Interviewer: How can a nanobody grip a helical surface where a few hydrophobic side chains lie among many charged ones? That is the problem at this site on a PH domain-containing protein from Rhodococcus.

The target sequence: MRLVTADDNFPLAGDADHEQASVWVEMLDREIDEVSAAIEKTEQKALAEHRVGAVDRARRFDAEVERLGAQLRELHRMRRNLTDRFS

The starting nanobody, numbered sequentially along its chain: EVQLVESGGGLVQPGGSLRLSCAASGFNLSVYEMSWVRQAPGKGLEWIGRIDFFGSTSYNPSLQSLVTISRDNSKNTLYLQMNSLRAEDTATYYCARHNLKNFDADYWGQGTTVTVSS

Predicted structure:
Amino acid sequence: MRLVTADDNFPLAGDADHEQASVWVEMLDREIDEVSAAIEKTEQKALAEHRVGAVDRARRFDAEVERLGAQLRELHRMRRNLTDRFS
Amino acid sequence: EVQLVESGGGLVQPGGSLRLSCAASGFNLSVYEMSWVRQAPGKGLEWIGRIDFFGSTSYNPSLQSLVTISRDNSKNTLYLQMNSLRAEDTATYYCARHNLKNFDADYWGQGTTVTVSS
Repeated sequence: MRLVTADDNFPLAGDADHEQASVWVEMLDREIDEVSAAIEKTEQKALAEHRVGAVDRARRFDAEVERLGAQLRELHRMRRNLTDRFS
Repeated sequence: EVQLVESGGGLVQPGGSLRLSCAASGFNLSVYEMSWVRQAPGKGLEWIGRIDFFGSTSYNPSLQSLVTISRDNSKNTLYLQMNSLRAEDTATYYCARHNLKNFDADYWGQGTTVTVSS
């Protein structure tokens, strides 16, 4: 279980810097949503192939999940670096 | 279907050690933030620690010297190593998965019970 206690509403020094960072975070959040959905869909495909004993196809989907996971980690790193710098 | 199954609980003597397992199915465990929590009889949930989305571990400061979280991606299994067990460690232990977007917990296991008694 993860406890969510943070207040997301922080004052910043410059309004223009804050707005520009907000735009970039929104773009990253859209990418995060897309890659997250791709992971979930690909996991469902891997599960379906495992159920029917299609081991080679399931392994290919498992590998795709790993690749998408690496992509998602980078997106979250970029988001964290951005929010740390400008909030 | 996402499923988490904890195992490895049981009766253990004070001062002993125990390793709990959390077998994951329906998703790739290495891609998700995963955590351990416990609930002693008659008490609330206590967070033990996590392996976060980036692969780093962090722990409840009161338990940090006694526990280690690890995973084996080839078995899709999360582990909790507990050392120097005391009666106060008697609890049901749960693993949890955190979603990919905001890291809120979205799936829980059924728990495995550890009893520390002489």

Designer: It has to cover the nonpolar patches while leaving the charges with partners or water. All the structures and binding changes here come from a model's assessment of each variant's interface, with nothing measured.

Interviewer: In the binder's CDR3, Leu100 packs against target Ser36, Ile39 and Leu72, with a backbone hydrogen bond to His76. What does Leu100Lys do?

Designer: It is predicted to bind far worse than the start, with no reliable pose. Burying a charge beside two hydrophobic residues is probably costly.

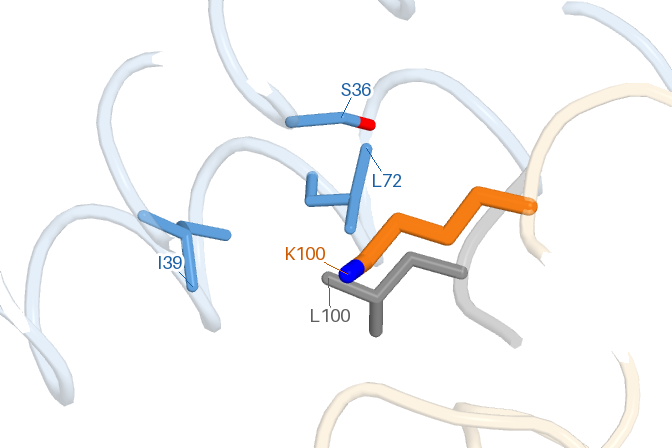
Leu100Lys, with the old side chain gray, the new one orange, and target Ser36, Ile39 and Leu72 blue. These views use one predicted model apiece and draw its polar contacts as dashes; only those that persist from model to model count as bonds in the text.

Interviewer: In the same loop, Phe103 rests on target His76. What about Phe103Tyr?

Designer: The predicted effect is strongly negative, and the binder's placement becomes uncertain. The added hydroxyl may lack room or a partner.

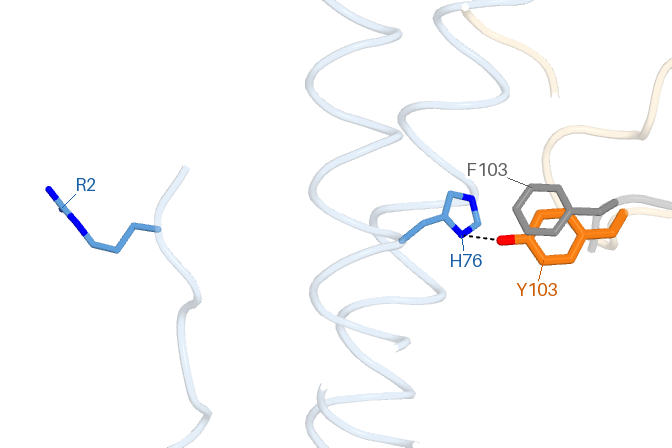
Phe103Tyr with target Arg2 and His76.

Interviewer: Phe27His/Ala105Tyr changes a CDR1 residue that grazes target Glu43 and a CDR3 residue without lasting target contact. How does it fare?

Designer: It is predicted to bind worse. No dependable pose emerges, and neither mutation can be singled out.

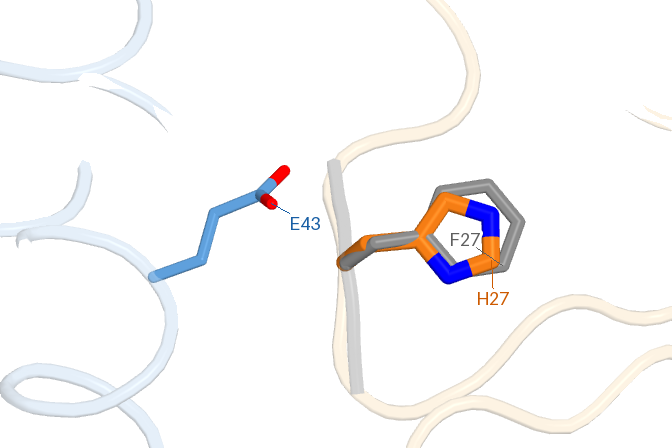
Phe27His beside target Glu43.

Interviewer: And Leu100Thr/Asn102Trp, replacing the leucine against target Ile39 and Leu72, plus a CDR3 asparagine with no steady partner?

Designer: Predicted binding is much worse, with no settled arrangement. Threonine may be too short and polar for the patch, though the tryptophan could also interfere.

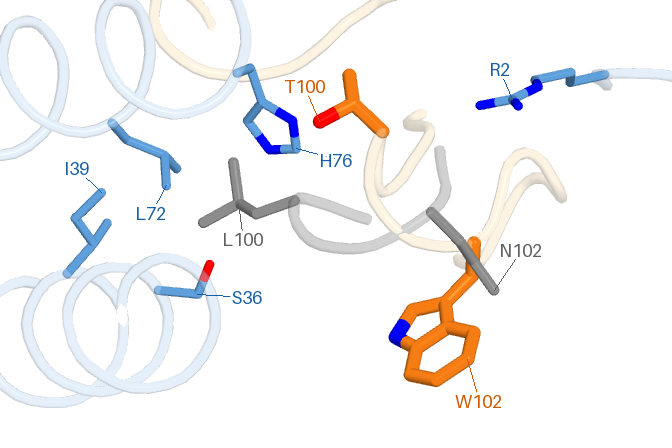
Leu100Thr/Asn102Trp laid onto the earlier pose, with target Ser36, Ile39, Leu72 and His76.

Interviewer: In CDR2, Phe53 touches target Leu72, Arg73 and His76, with a backbone hydrogen bond to Arg73. What happens with Phe53Ile/Ala105Ile?

Designer: This variant is predicted to bind better and becomes the running best. Ile53 packs against Arg73 and His76 only, while Ile105, like the alanine, has no consistent contact. Binder Ser30 loses its hydrogen bond to target Glu66, and binder Lys101 its salt bridge to Asp33. The contacts don't explain the gain, which could come from either mutation.

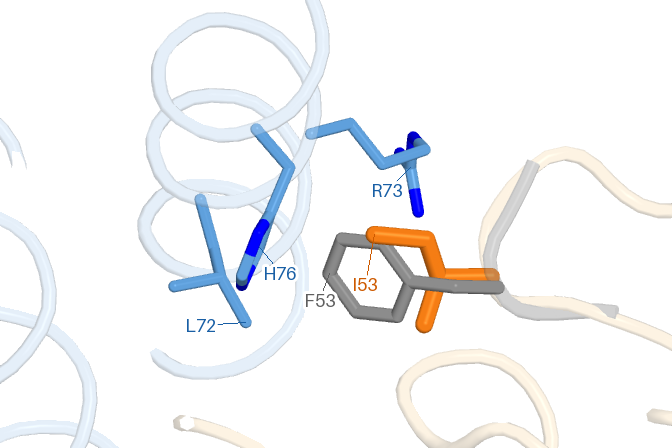
Phe53Ile with target Leu72, Arg73 and His76.

Interviewer: In CDR1, Asn28 touches target Val65 and makes a backbone hydrogen bond to Glu43. Binder Lys101 still lies against Asp33 and Ser36. What does adding Asn28Thr/Lys101Thr do?

Designer: The predicted effect is large and negative, leaving no trustworthy pose. Removing a positive charge near Asp33 might be responsible, but this pair alone cannot show that.

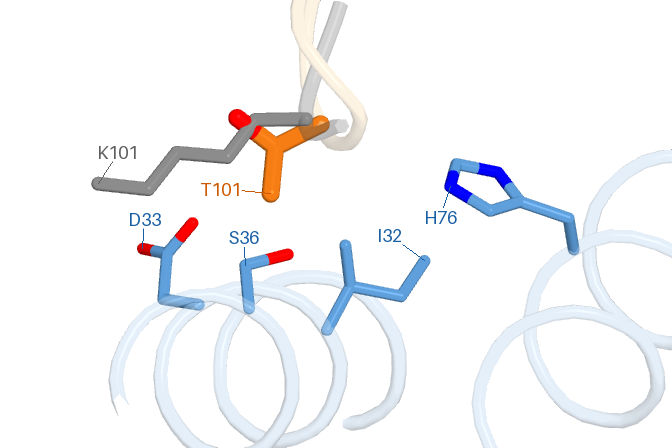
Lys101Thr laid onto the earlier pose, near target Ile32, Asp33, Ser36 and His76.

Interviewer: How about Phe103Val, at the ring that meets target His76?

Designer: It is predicted to bind far worse, and its contacts are uncertain. Valine probably cannot reach as far. Together with the tyrosine result, that suggests a close fit for phenylalanine.

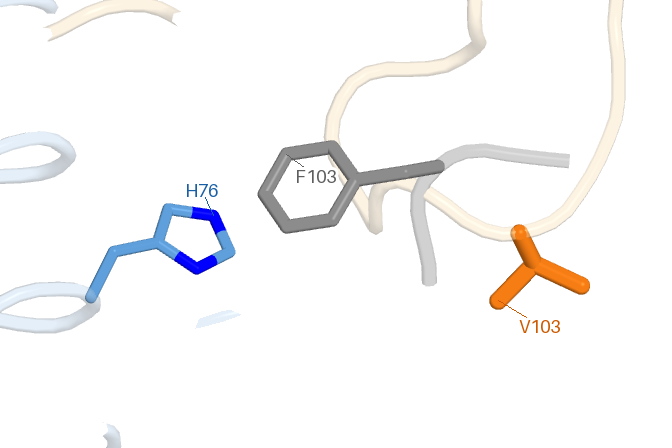
Phe103Val beside target His76.

Interviewer: Tyr32 in CDR1 leans on target Glu43 and hydrogen bonds to it. What follows from Tyr32Asn?

Designer: Predicted binding is essentially unchanged, and the running best keeps tyrosine. Asn32 makes no stable contact, and binder Val31 leaves target Ile39 and Gly69. Binder Ser30 regains its hydrogen bond to Glu66, which may compensate.

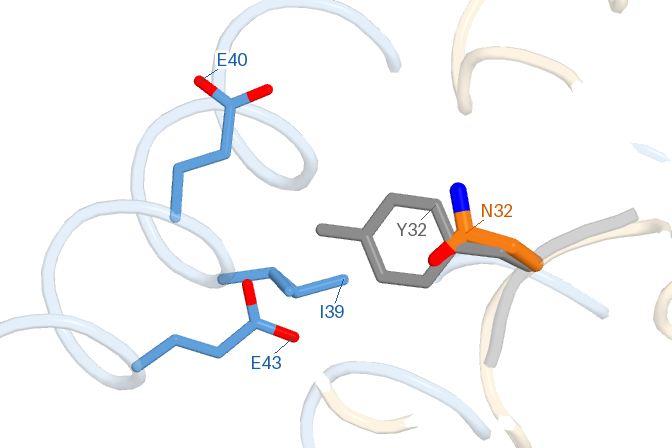
Tyr32Asn with target Ile39, Glu40 and Glu43.

Interviewer: What about Asn28Thr alone, at the contact with target Glu43 and Val65?

Designer: It is predicted to bind far better and is carried forward. Thr28 keeps both contacts, and binder Lys101 recovers its salt bridge to Asp33. The branched threonine may steady CDR1. This also points to Lys101Thr as the harmful part of the earlier pair.

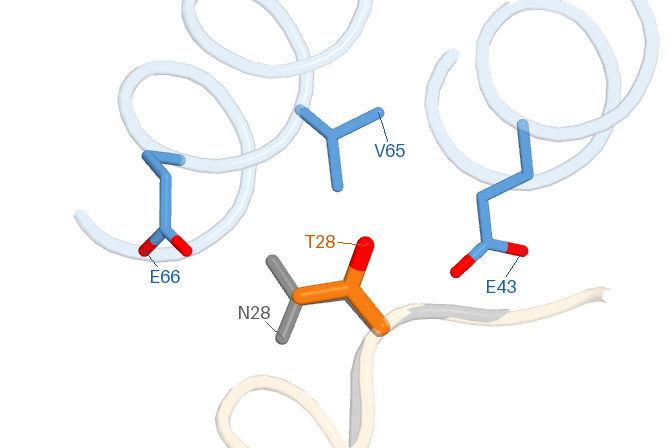
Asn28Thr with target Glu43, Val65 and Glu66.

Interviewer: Phe54 in CDR2 lies against target Arg73, Arg77 and Arg80, while binder Leu100 retains its original contacts. How does Phe54Glu/Leu100Phe compare?

Designer: Its predicted effect is strongly negative, with no clear docking position. Glutamate complements the arginines' charge but gives up a flat packing surface, and phenylalanine may crowd position 100. Either could account for the drop.

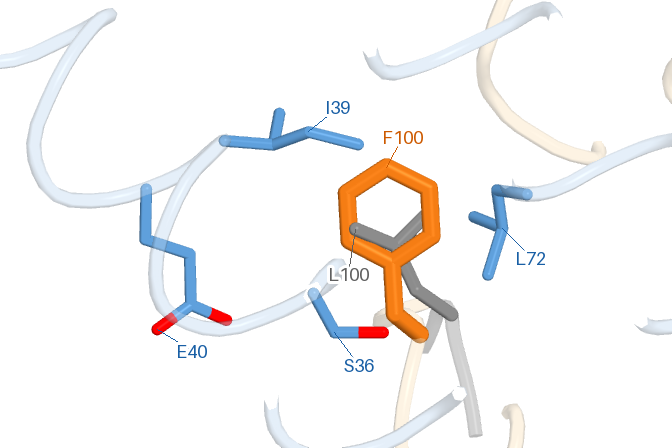
Leu100Phe with target Ser36, Ile39, Glu40 and Leu72.

Interviewer: Binder Phe27 only brushes target Glu43. What does Phe27Trp do?

Designer: The variant is predicted to bind much worse. Trp27 makes the same faint contact, so the interface offers no explanation. This position often supports the fold of CDR1, which a larger ring might disturb.

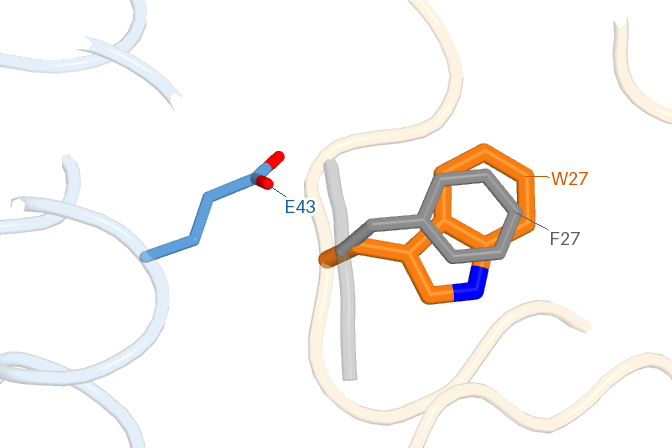
Phe27Trp beside target Glu43.

Interviewer: And Leu100Tyr, where leucine meets target Ser36, Ile39 and Leu72?

Designer: Binding is predicted to be far worse, and the model cannot place the binder reliably. A long, rigid ring with a polar tip probably fits poorly in leucine's space.

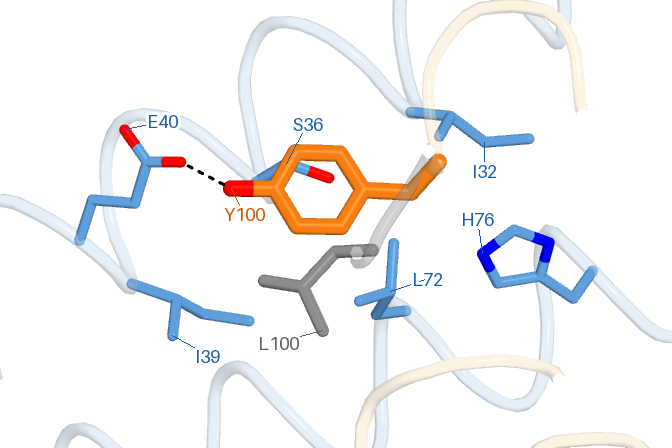
Leu100Tyr among target Ser36, Ile39, Leu72 and His76.

Interviewer: Phe27Asn/Thr28Asn changes both the ring that skims target Glu43 and the threonine contacting Glu43 and Val65. What is the result?

Designer: A large negative effect is predicted. Asn27 still skims Glu43, while Asn28 keeps threonine's contacts and adds a hydrogen bond to target Glu66. Binder Val31 loses its packing with Ile39. Undoing the favorable Asn28Thr probably contributes despite that extra bond, and losing the ring may too.

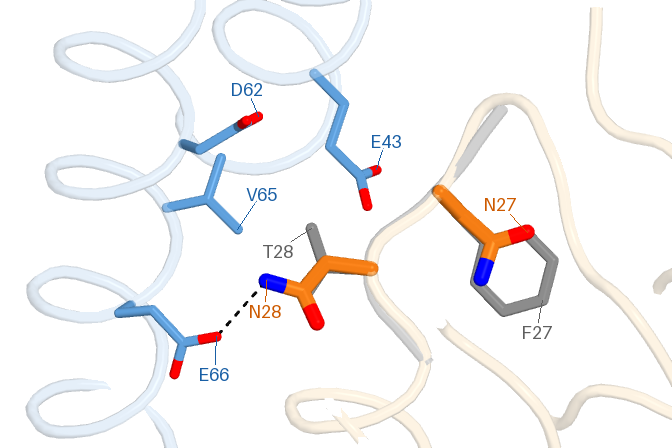
Phe27Asn/Thr28Asn with target Glu43, Asp62, Val65 and Glu66.

Interviewer: What of Ile53Asp/Leu100Thr, replacing the isoleucine against target Arg73 and His76 and the leucine against Ile39 and Leu72?

Designer: It is predicted to bind far worse, without a credible pose. Both mutations trade hydrocarbon for shorter polar groups, so lost packing is plausible, though their shares are unknown.

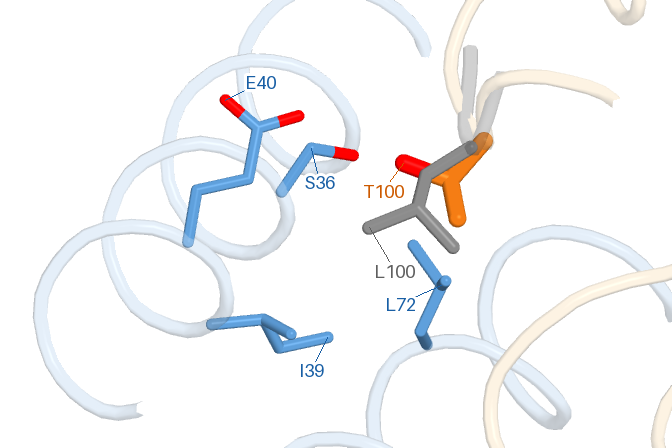
Leu100Thr laid onto the earlier pose, with target Ser36, Ile39, Glu40 and Leu72.

Interviewer: Phe54Trp/Lys101Tyr alters the ring on the target's three arginines and the lysine paired with its Asp33. How does that go?

Designer: The predicted effect is sharply negative, and the geometry is unresolved. Tyrosine cannot form the salt bridge, and tryptophan may be too bulky, but the two effects cannot be separated.

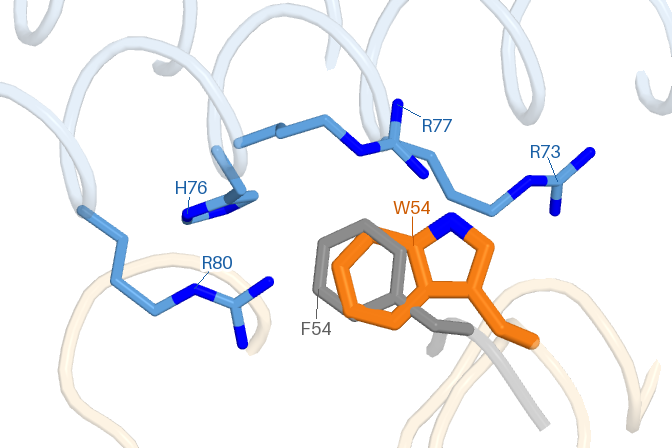
Phe54Trp laid onto the earlier pose, with target Arg73, His76, Arg77 and Arg80.

Interviewer: What does the single mutation Phe54Asn do against those arginines?

Designer: It is predicted to bind much worse, with no convincing placement. A small amide probably cannot replace the broad ring face that arginines can stack against.

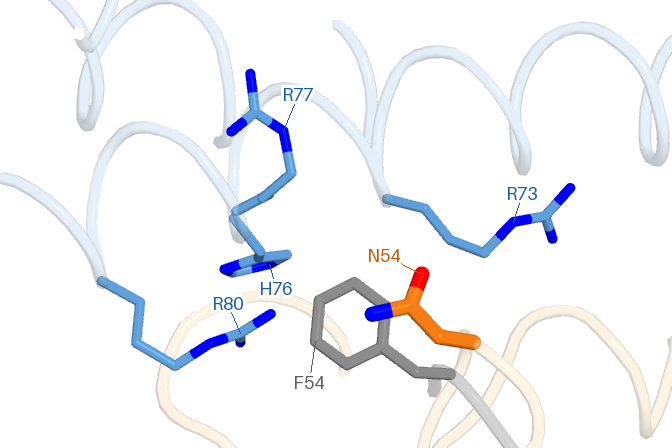
Phe54Asn with target Arg73, His76, Arg77 and Arg80.

Interviewer: And Phe54Met, facing the same three residues?

Designer: Predicted binding is again far worse. Met54 touches target Arg73 and Arg77 but loses Arg80. Hydrophobicity alone seems insufficient, perhaps because an aromatic face also attracts the positive charges.

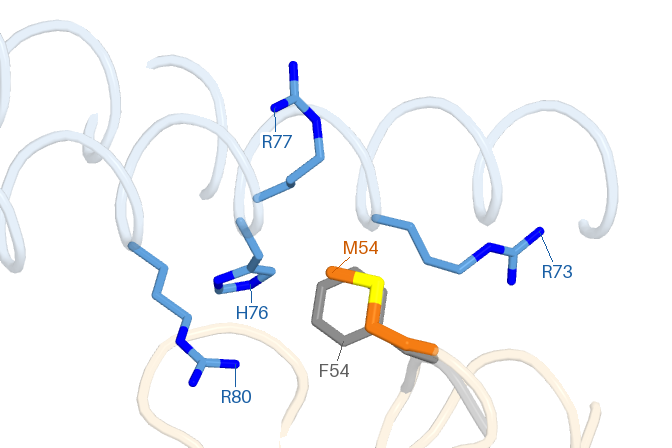
Phe54Met with target Arg73, His76, Arg77 and Arg80.

Interviewer: Which variant ranks highest overall?

Designer: The one carrying Asn28Thr/Phe53Ile/Ala105Ile. It is predicted to bind far better than the start, with moderate confidence in the modelled interface.

Its sequence: EVQLVESGGGLVQPGGSLRLSCAASGFTLSVYEMSWVRQAPGKGLEWIGRIDIFGSTSYNPSLQSLVTISRDNSKNTLYLQMNSLRAEDTATYYCARHNLKNFDIDYWGQGTTVTVSS

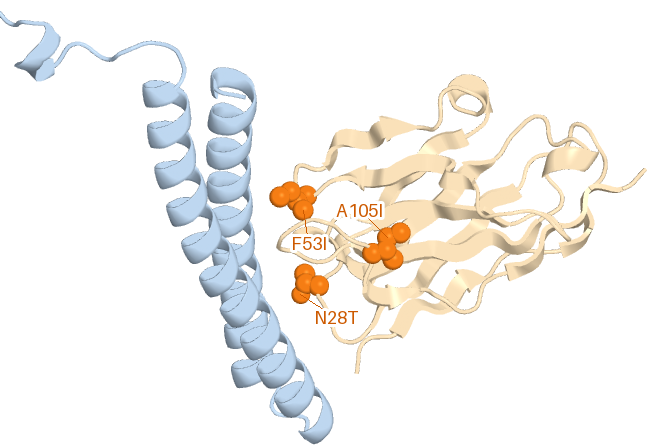
The final complex, with the target pale blue, the binder pale orange, and side chains that differ from the start as orange spheres.

Interviewer: So what does this target want from a binder?

Designer: The predictions favor closely fitting nonpolar side chains on the binder: Leu100 against target Ile39 and Leu72, Phe103 against His76, and Phe54 across Arg73, Arg77 and Arg80. Around these, they favor a positive Lys101 by target Asp33 and a small, branched Thr28 by Glu43 and Val65. In the binder, Ile53 and Ile105 are supported only as a pair, Phe27 seems worth keeping despite its slight contact, and position 32 tolerates asparagine.

They argue against lysine or tyrosine at position 100, shrinking or hydroxylating Phe103, and removing the ring at 54. Acidic residues facing the arginines appear only in double mutants, but neither is predicted to help. Even on this charged surface, the predictions favor preserving shape and packing over simply adding polar groups.